# Mutating a nanobody against a phage head completion protein

The target is a phage head completion protein from Eubacteriales, possibly a single domain of it.

Target sequence: MRLRNLKAYTLYKAKYVLDDERNQVLDGYEEIAHIYADIQPCKGEVKVQLYGKEITKYLTVYMNIQEGVEEGLYIEANGKYYEIQAIEKWQTHMRFDIKVVV

Starting nanobody, 124 residues: EVQLVESGGGLVQPGGSLRLSCAASGRTSSIFIMGWYRQAPGKGRELVAGINARTGGTGYADSVKGRFTISRDNAKNTLYLQMNSLRPEDTAVYYCAFKKRYSGGGPLSERTYWGQGTLVTVSS

The predicted pose of the binder on its target:
Amino acid sequence: MRLRNLKAYTLYKAKYVLDDERNQVLDGYEEIAHIYADIQPCKGEVKVQLYGKEITKYLTVYMNIQEGVEEGLYIEANGKYYEIQAIEKWQTHMRFDIKVVV
Amino acid sequence: EVQLVESGGGLVQPGGSLRLSCAASGRTSSIFIMGWYRQAPGKGRELVAGINARTGGTGYADSVKGRFTISRDNAKNTLYLQMNSLRPEDTAVYYCAFKKRYSGGGPLSERTYWGQGTLVTVSS
Repeated sequence: MRLRNLKAYTLYKAKYVLDDERNQVLDGYEEIAHIYADIQPCKGEVKVQLYGKEITKYLTVYMNIQEGVEEGLYIEANGKYYEIQAIEKWQTHMRFDIKVVV
Repeated sequence: EVQLVESGGGLVQPGGSLRLSCAASGRTSSIFIMGWYRQAPGKGRELVAGINARTGGTGYADSVKGRFTISRDNAKNTLYLQMNSLRPEDTAVYYCAFKKRYSGGGPLSERTYWGQGTLVTVSS
């Protein structure tokens, strides 16, 4: 697969602190890398069956393989943060869905 | 925590069949997607088939449509992959994956749990 329309995005990890009830709460995001990716709406027959109506909460990311990109990290796009889901890798590129953080 | 154990892999001739099983144990509530991934030698991991635990909807990679069938046994917390008409390119380590959804104020909203994998070799 040959990647096209790559744009710059920022990769983050979440920072957490404990509240008074000892629950972890988000305390911000720490930038850890820059990535270059083609981010598209999540679509296709497989994804419709897997996500159902919630498919609109997901985007799909295509990028070259890059160390440090892992499930559970975050990407900021269009003024929102998205959590990285399970990653599929091929010989030269990777693909994964990201879910909007509300 | 969720623990996943795959079984059913092995050596099979082209055109043959295998049935993979994935037994889930531990805290299996709130599982909403279950799936099979595979990783061929020297290659990356790719989604093969998945099932939505709530709707029963299934999806398949184009390379396996019509040959593989994903199913589950809710009573036994077991996921299956029936693989028919196997080809040499289906040779891979097959991983079962369960995606668990966390409700409330936890730091992770969704997390994927992986088994250790079962090897499928398709060769004459």

Numbering runs sequentially along each chain and follows no antibody scheme. All structures here are modeled, so every effect on binding is a prediction rather than a measurement.

The binder's Ile33 (CDR1) and Asn52 (CDR2) rest on the target's helical Leu50, with Ile33 also reaching target Tyr51. The binder's framework lies along the target loop containing Ala86 and Glu88 to Trp90. In CDR3, binder Arg101 and Glu110 form salt bridges with target Glu54 and Lys99, respectively.

Each variant is made from the best design so far, called the working design, and compared with it. All mutations are in the binder.

## T58R and K99R

Binder Thr58 grazes target Gln49, and binder Lys99 hydrogen-bonds to target Gln85. Together, T58R and K99R strengthen predicted binding, and both are carried forward.

Arg58 remains peripheral, while Arg99 packs on target Gln85 and hydrogen-bonds to target Tyr51. Arginine's reach and broad guanidinium group plausibly connect the two patches, though neither mutation is tested alone.

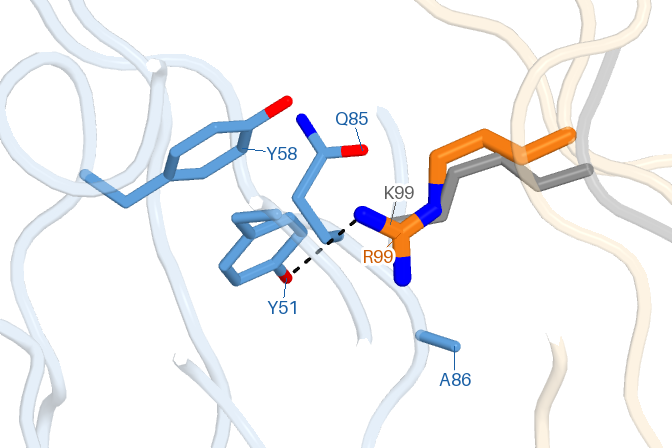
K99R near target Tyr51 and Gln85, with the old side chain gray, the new one orange and target residues blue. In every panel, a dashed line is a polar contact in that particular model; the text goes by what most predictions agree on, which may be fewer bonds.

## G59Y and R101K

Binder Gly59 lightly touches target Val46, Gln49 and Leu50, and binder Arg101 pairs with target Glu54. This variant is predicted to bind far more weakly than the working design.

No reliable pose emerges. Lysine preserves the charge, so crowding of the target helix by tyrosine is the likelier explanation.

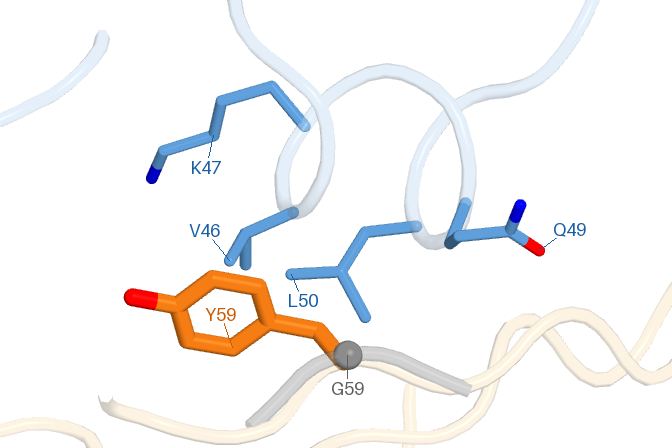
G59Y near target Val46, Gln49 and Leu50, overlaid on the earlier design's pose.

## G50N and N52K

Binder Gly50 brushes target Leu50, while binder Asn52 packs against that leucine and hydrogen-bonds to its backbone. Introducing G50N and N52K severely compromises predicted affinity.

The binder cannot be placed with confidence. Both side chains grow, perhaps overfilling the space and disrupting the backbone hydrogen bond.

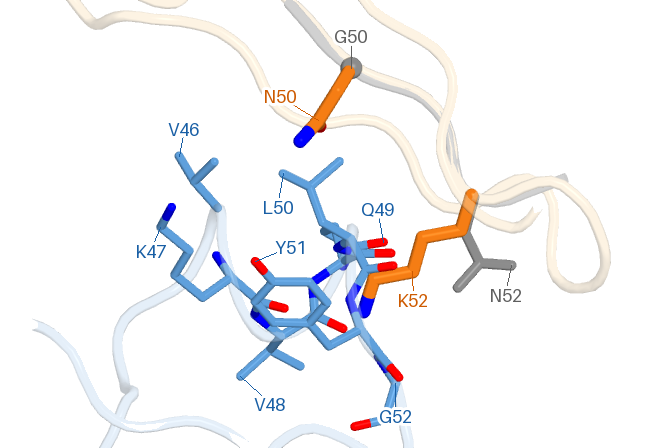
N52K and G50N around target Gln49, Leu50 and Tyr51, overlaid on the earlier design's pose.

## G105H and T112H

Binder Gly105 skims target Gln24 and Val25, and binder Thr112 makes backbone and side-chain hydrogen bonds with target Glu71. The predicted result is a loss of binding relative to the working design.

His105 finds no lasting partner. His112 packs on target Glu71 and Gln85 but keeps only one of those hydrogen bonds, and binder Glu110 stops packing on target Tyr58. The new packing may not repay these losses.

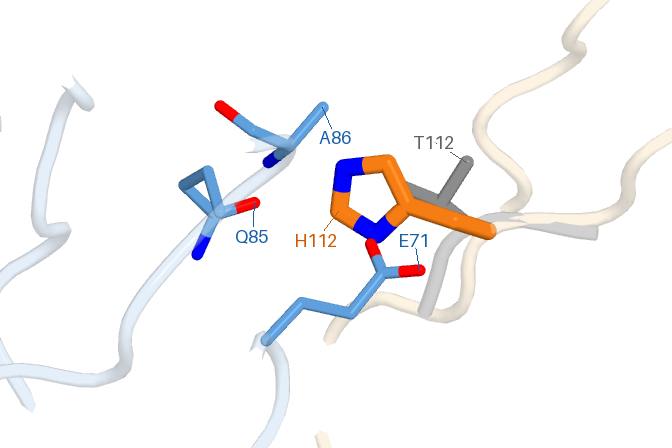
T112H beside target Glu71, Gln85 and Ala86.

## I51Y and G59A

Binder Ile51 and Gly59 both graze target Leu50, with Gly59 also near target Val46 and Gln49. I51Y with G59A greatly weakens predicted binding.

There is no trustworthy pose to inspect. Even a methyl group may be too much at binder position 59, although the tyrosine could also contribute.

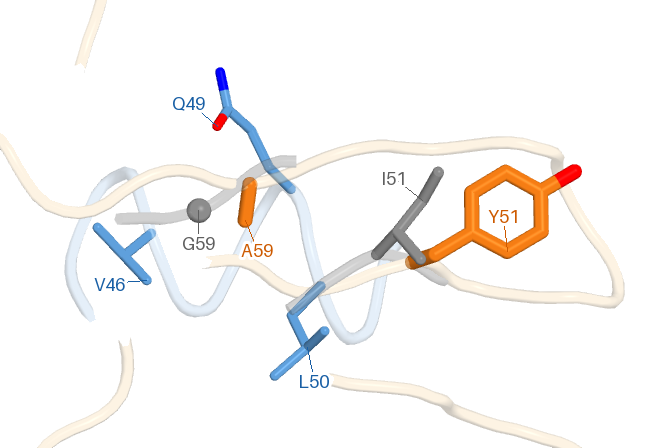
G59A and I51Y near target Val46, Gln49 and Leu50.

## I33L and S109N

Binder Ile33 packs on target Leu50 and Tyr51, while binder Ser109 now only brushes target Glu83. This binder is expected to bind much more weakly than the working design.

Leu33 keeps both partners, and Asn109 has no consistent contact. Binder Arg99 switches its hydrogen bond from target Tyr51 to Gln85, and binder Glu110 loses its hold on target Tyr58. A small change of shape may thus unsettle neighboring contacts.

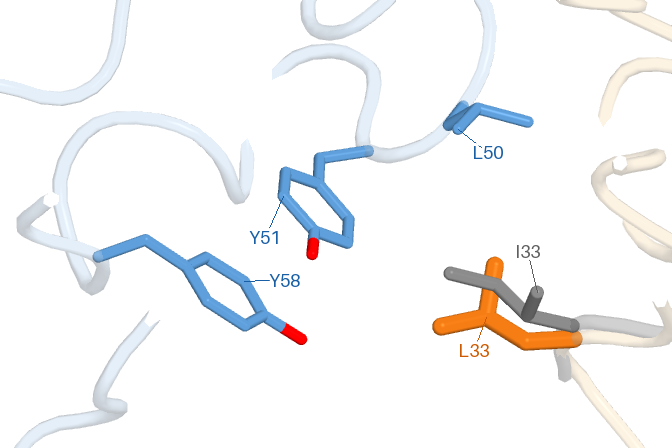
I33L beside target Leu50, Tyr51 and Tyr58.

## I51L and G57A

Binder Ile51 and Gly57 lie at the fringes of target Leu50 and Gln49, respectively. With I51L and G57A, predicted affinity falls.

Both new residues remain marginal contacts. Binder Asn52 loses its packing on target Leu50, and binder Asp62 approaches the like-charged target Glu45, suggesting a less favorable seating of CDR2.

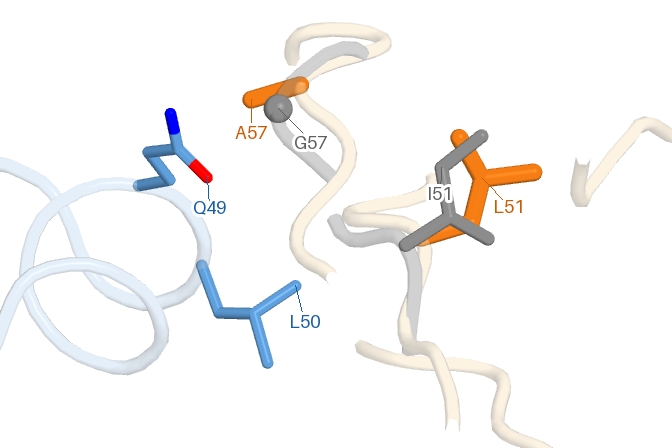
G57A and I51L near target Gln49 and Leu50.

## F32R and E110F

Binder Phe32 packs on target Tyr51. Binder Glu110 forms a salt bridge with target Lys99 and hydrogen bonds with target Tyr58 and, through the backbone, Glu83. The modeled result is a large loss of binding.

No convincing complex forms. Phenylalanine cannot replace the carboxylate's polar bonds, and arginine probably suits the aromatic contact less well.

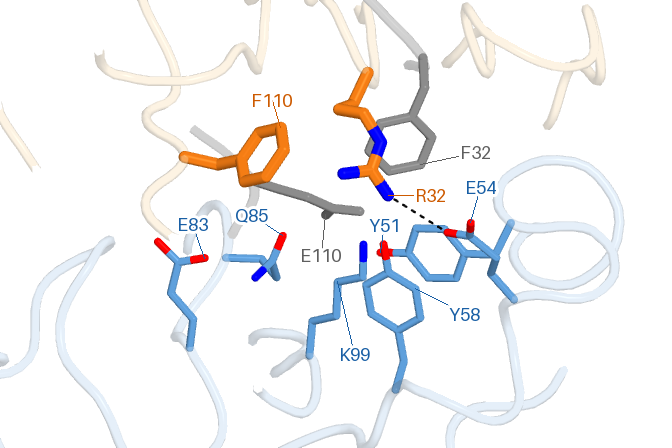
E110F and F32R among target Tyr51, Tyr58, Glu83 and Lys99.

## R99L and R101Y

Binder Arg99 links target Tyr51 and Gln85, while binder Arg101 pairs with target Glu54 near the like-charged target Lys99. R99L with R101Y sharply weakens predicted binding.

The pose is uncertain. Leucine cannot supply Arg99's hydrogen bond, a plausible cause, but the tyrosine's share is unknown.

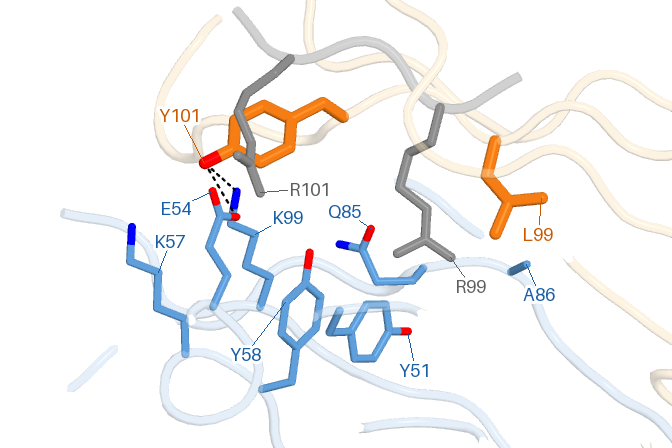
R101Y and R99L near target Tyr51, Glu54, Gln85 and Lys99.

## F32Y and I33M

Binder Phe32 and Ile33 both lean on target Tyr51, and Ile33 also meets target Leu50. The variant is predicted to bind far less tightly than the working design.

Although both mutations are conservative, no dependable pose results. This patch may demand a precise shape, but the contacts cannot confirm that.

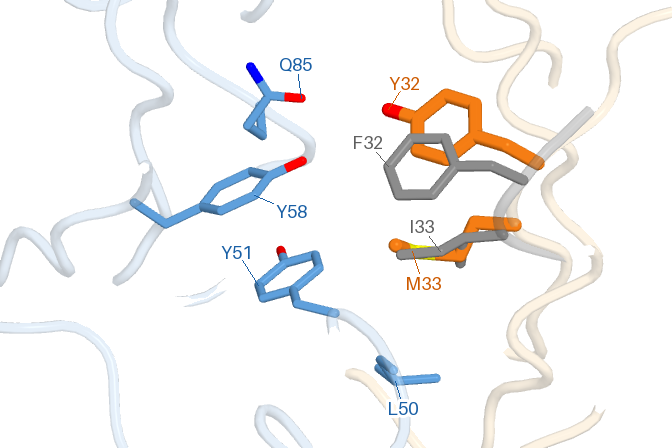
I33M and F32Y near target Leu50, Tyr51 and Tyr58.

## G59L and R99W

Binder Gly59 sits by target Val46, Gln49 and Leu50, and binder Arg99 engages target Tyr51 and Gln85. Introducing G59L and R99W badly compromises computed affinity.

The model settles on no clear placement. Leucine may crowd the helix, and rigid tryptophan is unlikely to reproduce arginine's hydrogen-bond geometry.

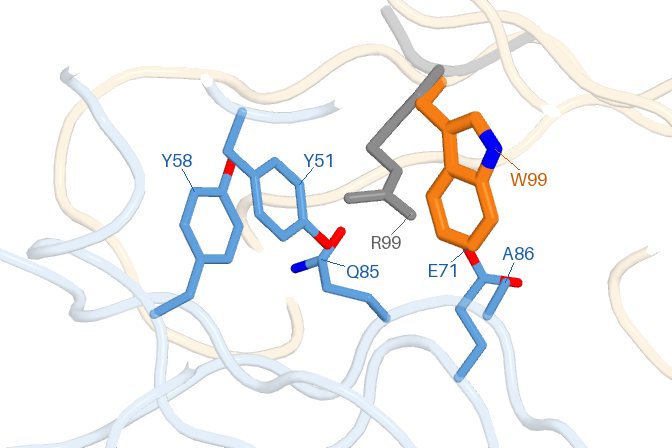
R99W near target Tyr51, Tyr58 and Gln85, overlaid on the earlier design's pose.

## G106P and P107I

Binder Gly106 has no stable partner, while binder Pro107 packs on target Tyr16 and Leu26. The predicted result is a gain in binding, and both mutations join the working design.

Pro106 now packs on target Tyr16, Gln24, Val25 and Leu26, and Ile107 on target Leu26, Tyr74 and Val101. The pair probably covers this largely nonpolar surface better, and replacing flexible glycine may steady the loop.

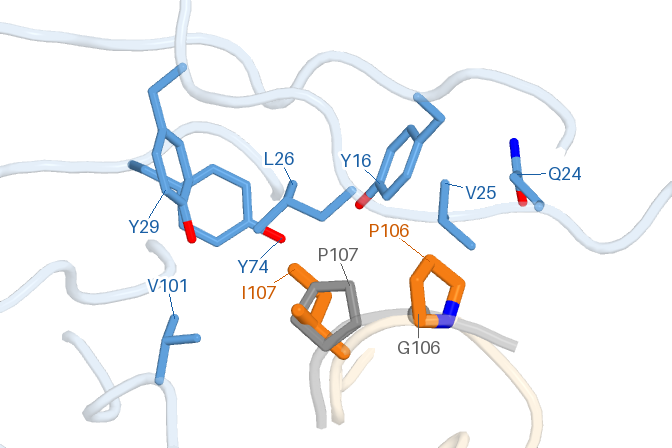
P107I and G106P against target Tyr16, Leu26, Tyr74 and Val101.

## P106K and E110V

Binder Pro106 occupies the patch around target Leu26, and binder Glu110 bonds with target Tyr58, Glu83 and Lys99. P106K with E110V greatly weakens predicted binding.

A credible pose is lacking. Lysine brings charge to a nonpolar surface, while valine removes the salt bridge, and either could be costly.

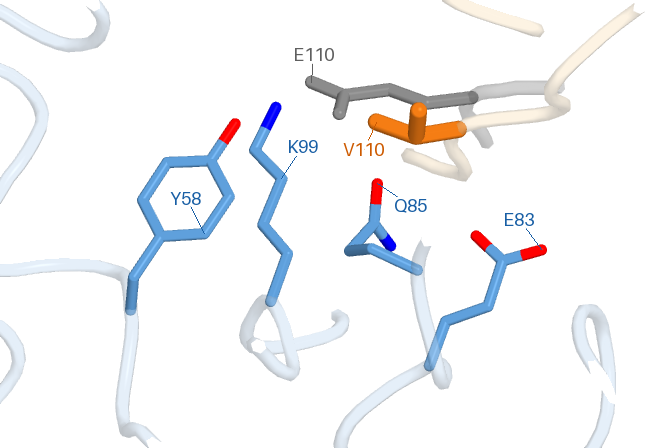
E110V near target Tyr58, Glu83 and Lys99.

## G57K and G59S

Binder Gly57 and Gly59 both skim target Gln49, with Gly59 also brushing target Val46 and Leu50. This binder is expected to bind far more weakly than the working design.

Yet Lys57 packs on target Gln49, and Ser59 packs on target Gln49 and Leu50 and hydrogen-bonds to target Val46's backbone. These contacts do not explain the loss. The glycines may permit a close approach or backbone shape that other residues disfavor.

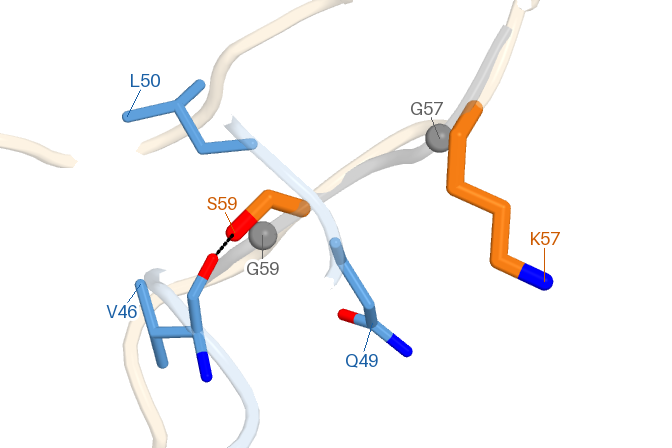
G59S and G57K against target Val46, Gln49 and Leu50.

## F32S and G50I

Binder Phe32 rests on target Tyr51, and binder Gly50 just reaches target Leu50. With F32S and G50I, predicted affinity drops steeply.

No pose is well supported. Serine gives up aromatic packing, and isoleucine may not fit where glycine sat.

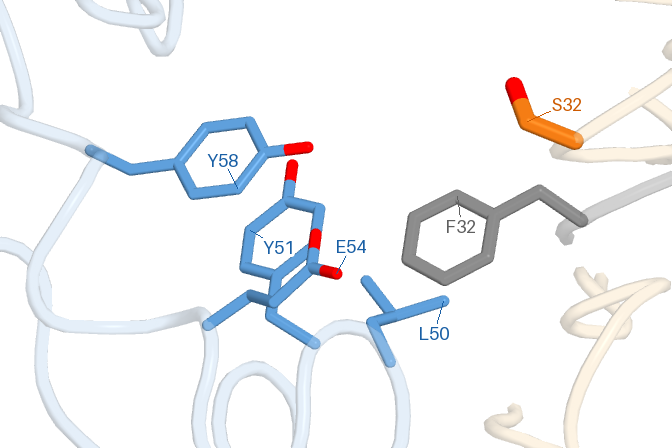
F32S near target Leu50, Tyr51, Glu54 and Tyr58.

## I51R and R101P

Binder Ile51 grazes target Leu50. Binder Arg101 pairs with target Glu54 and hydrogen-bonds to target Tyr58, but lies near the positive target Lys99. The predicted result is a large gain in binding, and both mutations are kept.

Arg51 remains peripheral and Pro101 makes no steady contact. However, binder Phe32 gains packing on target Glu54 and Tyr58, and binder Tyr37 on target Ala86. Binder Lys65 loses its salt bridge to target Glu45, and Pro106 leaves target Gln24 and Val25.

Proline may free room for Phe32, shape CDR3 and relieve charge repulsion, though Arg51's contribution cannot be separated. Evidently the salt bridge to target Glu54 is dispensable in the model.

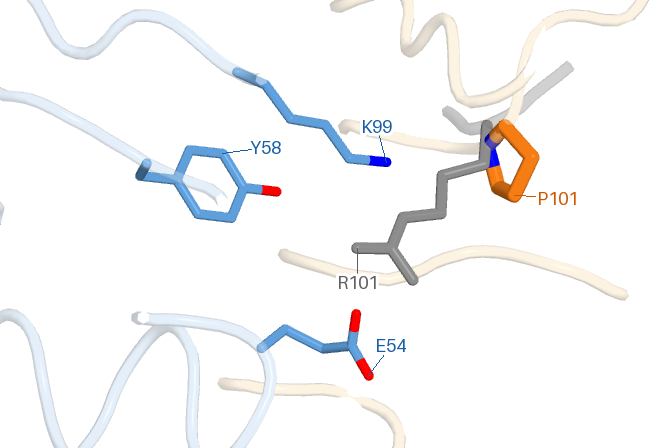
R101P near target Glu54, Tyr58 and Lys99.

## N52H and L108P

Binder Asn52 packs on target Leu50 and bonds to its backbone, and binder Leu108 makes a backbone hydrogen bond with target Lys99. N52H with L108P markedly weakens predicted binding.

His52 only grazes target Gln49 and Leu50, and Pro108 only brushes target Glu83. Binder Phe32 also loses its packing. Histidine probably fits poorly, and proline has no backbone NH to donate.

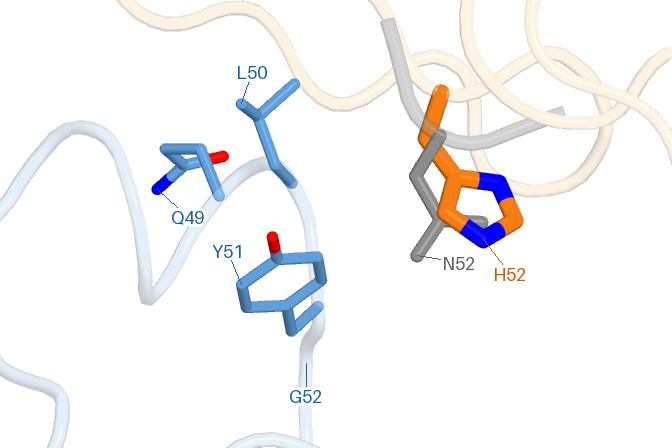
N52H beside target Gln49, Leu50 and Tyr51.

## The final design

The best design carries I51R, T58R, K99R, R101P, G106P and P107I. Its interface is confidently modeled, and it is predicted to bind far more strongly than the start.

Final sequence: EVQLVESGGGLVQPGGSLRLSCAASGRTSSIFIMGWYRQAPGKGRELVAGRNARTGGRGYADSVKGRFTISRDNAKNTLYLQMNSLRPEDTAVYYCAFRKPYSGGPILSERTYWGQGTLVTVSS

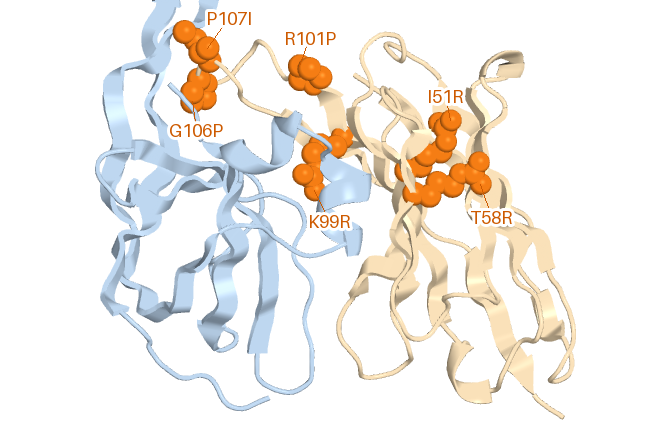
The final complex, with the target pale blue, the binder pale orange and side chains that differ from the start as orange spheres.

## What this target wants

Around the target's Leu50 and Tyr51, the predictions favor closely fitting binder side chains: aromatic Phe32, branched Ile33, and compact Asn52 bonding to the target backbone. Binder Arg99 supplies a long hydrogen-bond donor between target Tyr51 and Gln85, and binder Glu110 a carboxylate for target Lys99 and Tyr58.

Nonpolar binder Pro106 suits target Leu26, Tyr74 and Val101, while binder Ile107 and Leu108 make backbone hydrogen bonds with target Val102 and Lys99. Proline at binder position 101 is favored alongside Arg51. The framework completes the interface, with binder Arg45 to Leu47 against target Glu88 to Trp90, and binder Trp114 against target Glu71 and Ala86.

The predictions discourage enlarging binder glycines 50, 57 and 59, reshaping binder residues 32, 33 and 52, or replacing binder Arg99 and Glu110 with hydrophobic side chains. Because every variant changes two residues, these preferences remain inferences about individual positions.